Engineer: The target is an alpha/beta fold hydrolase from Bacillaceae: MPLISIDSRKHLFYEEYGQGIPIIFIHPPGMGRKVFYYQRLLSKHFRVIFPDLSGHGDSDHIDQPASISYYANEIAQSMDALHIDKAVLFGYSAGGLIAQHIGFTRPDKVSHLILSGAYPAVHNVIGQKLHKLGMYLLEKNPGLLMKILA

The starting nanobody is: QVQLQESGGGLVQPGGSLRLSCAASGDTSGIYLVGWYRQAPGHQRELVAVKLSADMTIYTESVKGRFTISRDNARKMVYLQMNSLKPEDTAVYYCNAQEVLGSGGILIITFYWGQGTQVTVSS

Analyst: All structures and binding effects here are computed predictions, not measurements.

Engineer: Numbering sequentially along each chain, what does L107I/F111I do in the binder's CDR3?

Analyst: Predicted binding is stronger, so both substitutions carry forward. Ile107 keeps its backbone hydrogen bond to target Leu115 and adds side-chain packing there. Ile111 covers less than phenylalanine did, but retains target Pro107, Val110 and the backbone bond to Ser111. Binder Gln98 gains a hydrogen bond to target Gly103. Beta-branched residues favor extended backbones, which may help CDR3 pair with the target's strand.

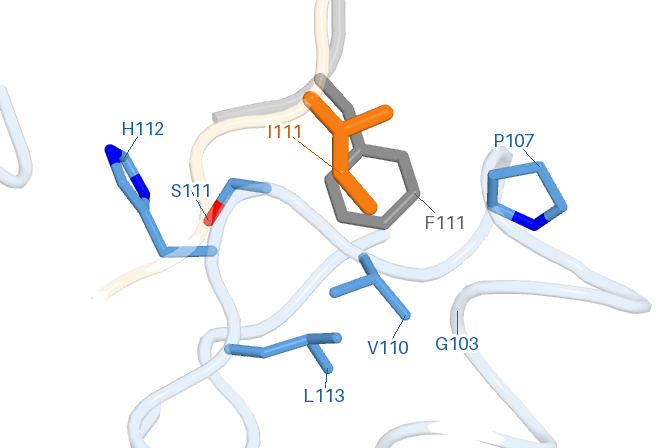
F111I near target Pro107, Val110 and Ser111, with the old side chain gray, the new orange and target residues blue. Only one of the repeated predictions is pictured each time, with dashes for its possible hydrogen bonds; some don't hold up in repeat predictions, and the text doesn't count them.

Engineer: What about Q98L/G102L/I106L, also in CDR3?

Analyst: It is a far poorer predicted binder. Leu98 cannot make glutamine's hydrogen bond to the backbone of target Gly103, and neither it nor Leu102 finds a stable partner. Residue 106 moves from target Gly134 to Ile114 and Ser116. The lost bond may matter, but no substitution is isolated.

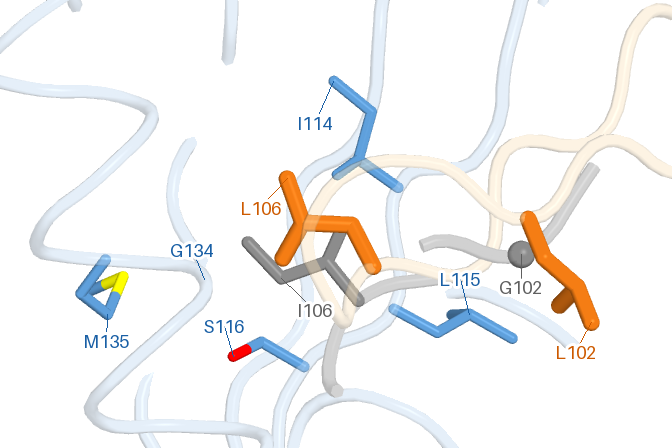
I106L and G102L with target Ile114, Ser116 and Gly134.

Engineer: And Y32F/L33R/Q98F, which brings in CDR1?

Analyst: This is superior by the score and becomes the best design so far. Phe98 trades the hydrogen bond for packing against target Gly103, Phe104 and Pro107, a nonpolar helical patch suited to a ring. Positions 32 and 33, previously unengaged, now reach target Phe104: Phe32 lies against it and Arg33 hydrogen-bonds to its backbone. The pose shifts, and framework Tyr37 loses its own bond there.

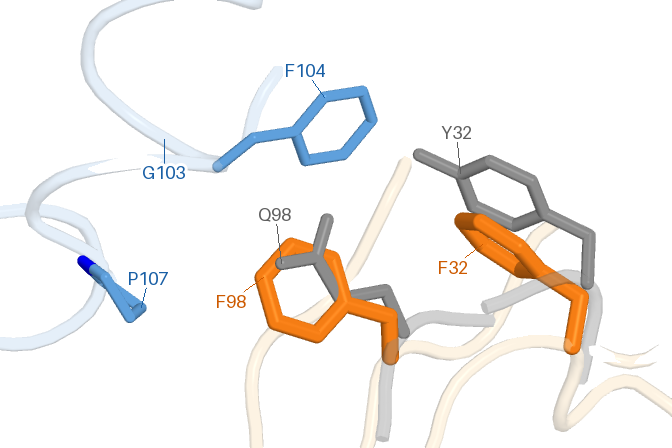
Q98F and Y32F beside target Gly103, Phe104 and Pro107.

Engineer: How does I108T/I111S fare?

Analyst: It is predicted to be severely damaging, and no reliable complex emerges. Binder Ile108 sat against target Ile114 and Ile148, and Ile111 against Gly103, Pro107 and Val110. Smaller, polar side chains probably cannot bury those hydrophobic surfaces.

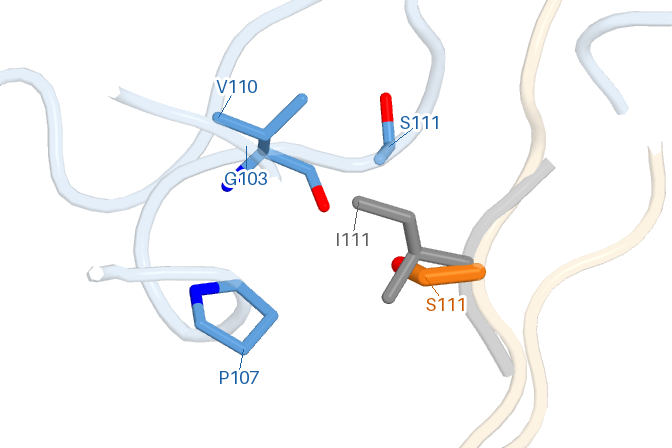
I111S laid onto the earlier design's pose, near target Pro107 and Val110.

Engineer: What happens with N96G/I111M?

Analyst: Predicted binding is much weaker. Met111 keeps only target Pro107, losing Gly103, Val110 and the backbone bond to Ser111, and the pose moves. Asn96 only grazed target Pro107, but glycine could loosen the base of CDR3, so either change may be responsible.

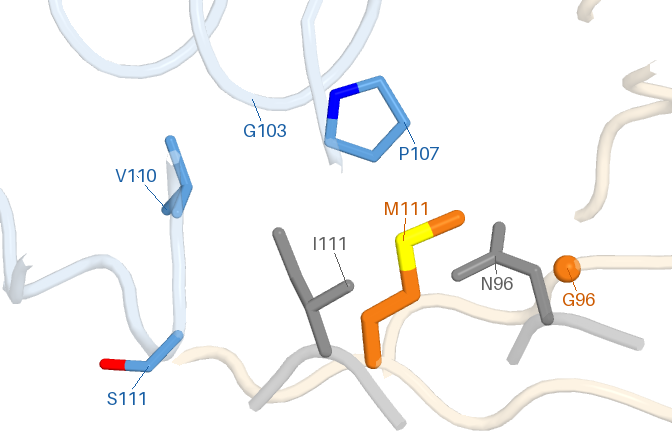
I111M and N96G with target Pro107, Val110 and Ser111.

Engineer: And F98G/I109M?

Analyst: It is far inferior by the score, with no trustworthy placement on the target. Glycine removes the ring that covered target Gly103, Phe104 and Pro107. Flexible methionine replaces an isoleucine that both packed and backbone-bonded with target Leu113. Two anchors are plausibly weakened at once.

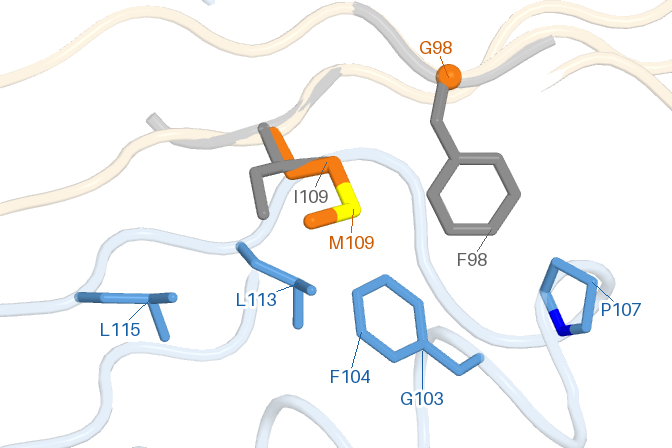
I109M and F98G laid onto the earlier design's pose, near target Phe104 and Leu113.

Engineer: What comes of E99R/S103L?

Analyst: The pair is predicted to be advantageous and joins the best design so far. Neither original residue held the target, and Arg99 still does not, but Leu103 reaches target Leu138 and Leu144. Binder Ile106 adds target Met135 and Leu138, while a backbone bond from binder Gly104 to target Gly134 replaces one from Gly105 to target Gly117. Hydrophobic burial at the loop tip is the likely gain, though Arg99 may contribute.

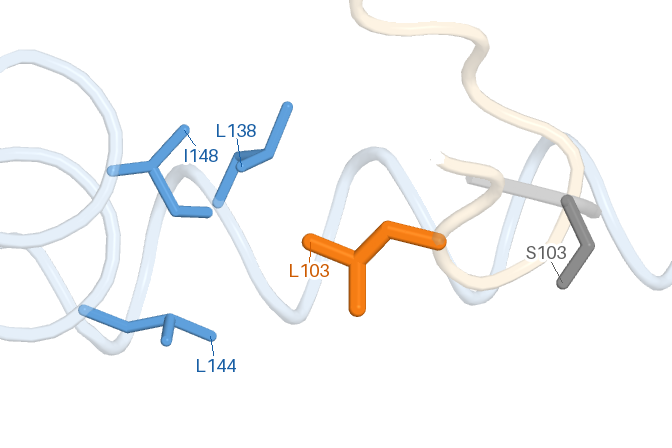
S103L near target Leu138, Leu144 and Ile148, with the old binder laid onto the new pose.

Engineer: How about G105F/I109F?

Analyst: That makes a poorer predicted binder. Phe105 rests on target Leu130, which glycine only brushed, and Phe109 adds target Phe104 and Leu115 while holding Leu113. However, binder Gly104 loses its bond to target Gly134, and Ile107 its packing with Leu115. The rings may crowd their neighbors.

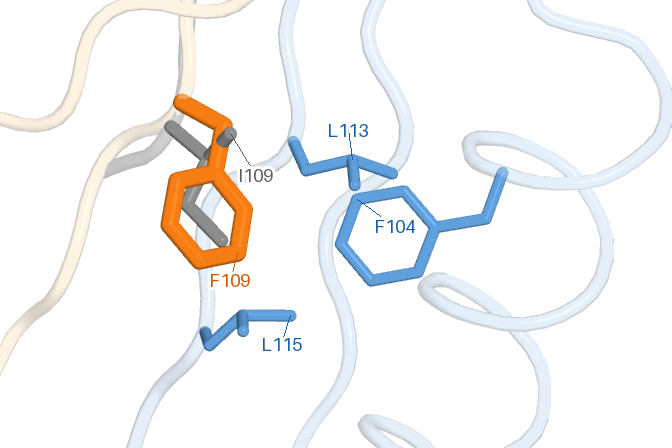
I109F among target Phe104, Leu113 and Leu115.

Engineer: And F98L/G105W?

Analyst: Predicted binding is weaker. Trp105 spreads over target Leu130, His131, Leu133 and Gly134, but the binder's Gly104 bond disappears and Ile106 leaves target Ser116 and Met135. Leu98 again makes no lasting contact, giving up the patch phenylalanine covered. The new packing apparently fails to repay these losses.

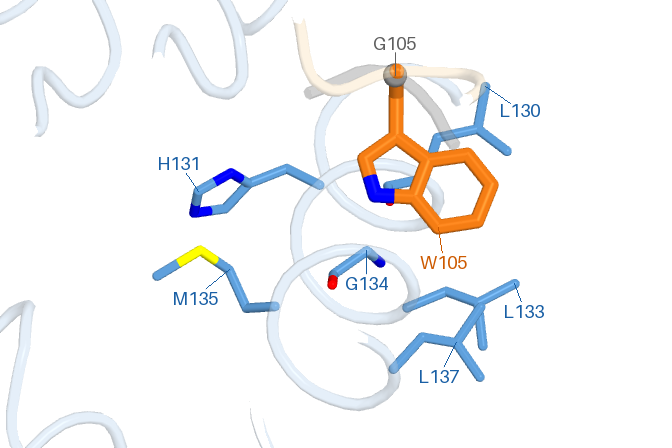
G105W beside target Leu130, His131, Leu133 and Gly134.

Engineer: What does V100L/I106L do?

Analyst: It is predicted to be tolerated, without gain, so it is not kept. Position 100 stays unengaged. Leu106 retains target Ser116, Gly134 and Leu138, losing only Met135. In this background, either isomer seems to fit.

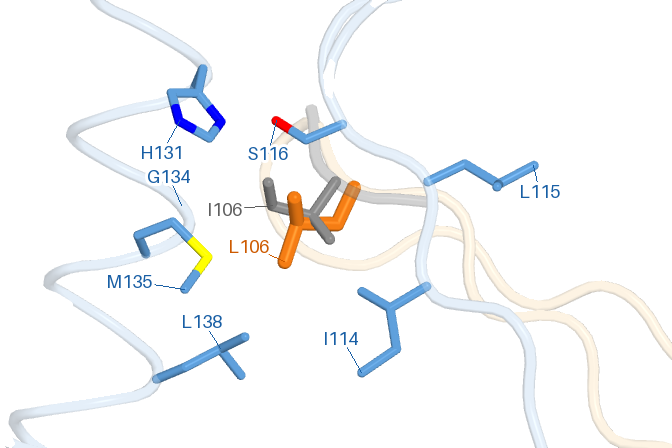
I106L with target Ser116, Gly134, Met135 and Leu138.

Engineer: And F98M/I106L?

Analyst: The score is about level, and the best design so far stands. Leu106 behaves as before. Met98 holds target Phe104 and Pro107, although it and binder Ile111 both lose Gly103. A long, flexible side chain can apparently stand in for the ring.

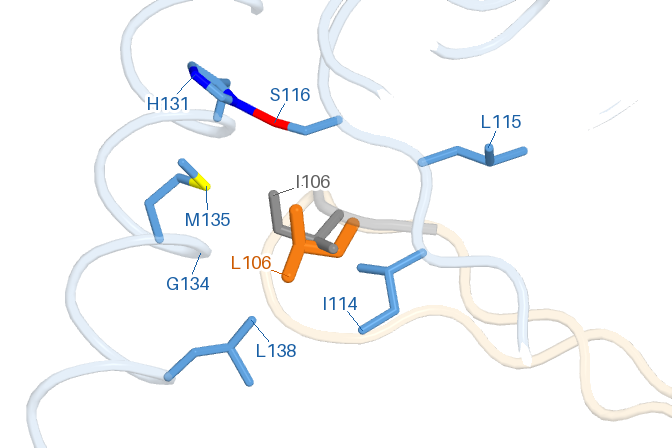
I106L amid target Ser116, Gly134 and Leu138.

Engineer: How does N96F/I107V turn out?

Analyst: It is predicted to be highly damaging. Val107 preserves both the packing and the backbone bond with target Leu115, while Phe96 finds no partner. Binder Arg33 loses its bond to target Phe104, and Ile111 leaves Gly103. These modest changes do not explain so large a drop.

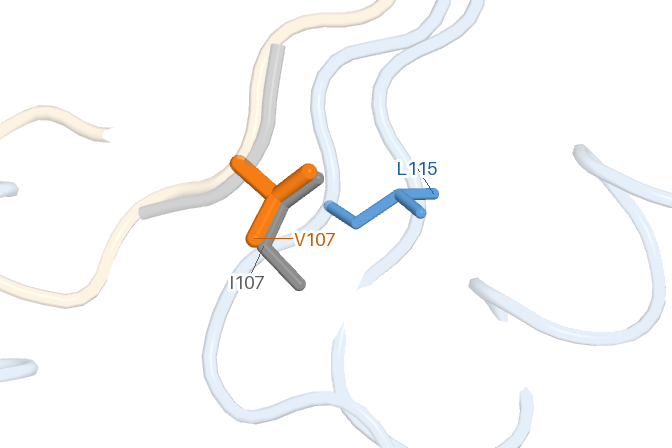
I107V next to target Leu115.

Engineer: What about F98Y/G104A?

Analyst: Predicted binding is essentially unchanged, so neither is adopted. Tyr98 stays against target Phe104 and hydrogen-bonds to the Gly103 backbone, but leaves Pro107. Ala104 keeps the backbone bond to target Gly134 and adds packing with Leu133. Arg33's bond is lost here too, so it looks dispensable.

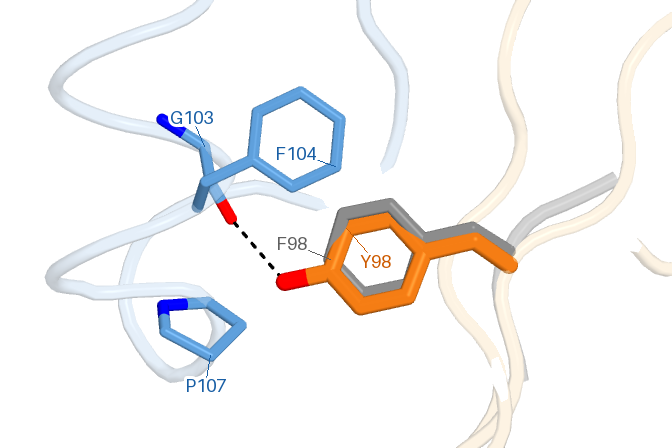
F98Y beside target Gly103, Phe104 and Pro107.

Engineer: And G104S/I109L?

Analyst: This is inferior by the score. Ser104 bonds to the backbone of target Leu130 instead of Gly134. Leu109 keeps its hold on target Leu113 and adds Phe104, while binder Ile111 loses Gly103 and Arg33 loses its bond. A rearranged tip or the loss of beta-branching could be the cost.

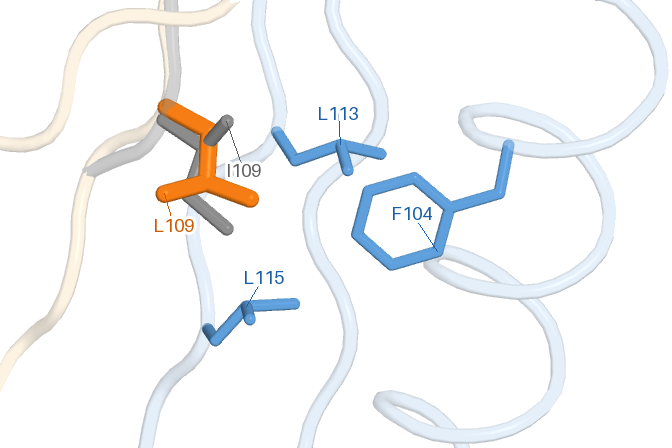
I109L with target Phe104, Leu113 and Leu115.

Engineer: What is the effect of I107G/I111L?

Analyst: The result is a much poorer predicted binder. Both backbone bonds survive, but Gly107 has no side chain to lay against target Leu115, and Leu111 loses Gly103. Binder Phe98 also slips off target Gly103 and Phe104, and Arg33's bond goes. Backbone pairing alone appears insufficient.

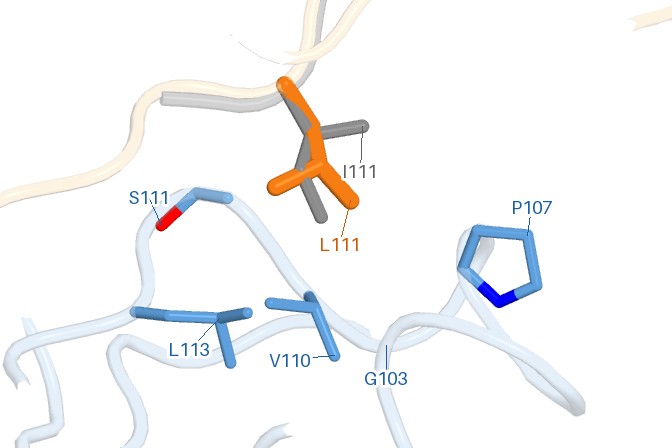
I111L near target Gly103, Pro107, Val110 and Ser111.

Engineer: And F98Y/G105L?

Analyst: It is predicted to be tolerated but no better, and is not kept. Tyr98 repeats its bond to target Gly103, Leu105 settles on target Leu130, and framework Gln44 touches target Arg106. The bonds from binder Arg33 and Gly104 both vanish, so losing the latter probably does not alone explain the earlier setbacks.

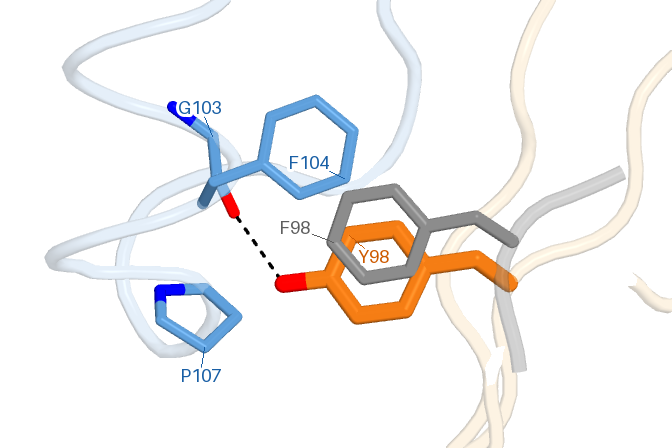
F98Y with target Gly103, Phe104 and Pro107.

Engineer: Which design is best overall?

Analyst: The one carrying Y32F/L33R/Q98F/E99R/S103L/L107I/F111I. Its predicted binding is far stronger than the start's, and its modelled interface is confident: QVQLQESGGGLVQPGGSLRLSCAASGDTSGIFRVGWYRQAPGHQRELVAVKLSADMTIYTESVKGRFTISRDNARKMVYLQMNSLKPEDTAVYYCNAFRVLGLGGIIIITIYWGQGTQVTVSS

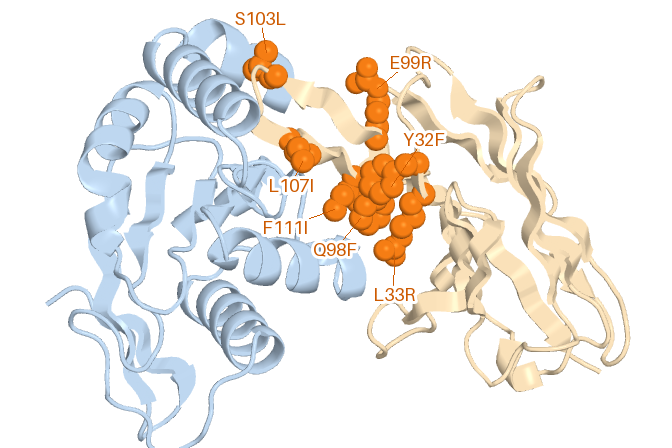
The final complex, target pale blue and binder pale orange, with side chains that differ from the start as orange spheres.

Engineer: What does this target want from a binder?

Analyst: The predictions favor an extended CDR3 whose residues 107, 109 and 111 pair by backbone with target Leu115, Leu113 and Ser111. Isoleucine suits all three, and also binder 108, which faces target Ile114 and Ile148. At binder 98, phenylalanine covers the target's Gly103, Phe104 and Pro107 patch, with tyrosine or methionine tolerated. At the tip, the favored residues are leucine at 103, against target Leu138 and Leu144, glycine or alanine at 104, and isoleucine or leucine at 106.

Designs fare worse with glycine or polar residues replacing the strand's isoleucines, leucine or glycine at 98, aromatics at 105, or replacements for Asn96. Those substitutions all came in combinations, so individual blame is uncertain. Extra contacts often fail to help when they displace existing packing.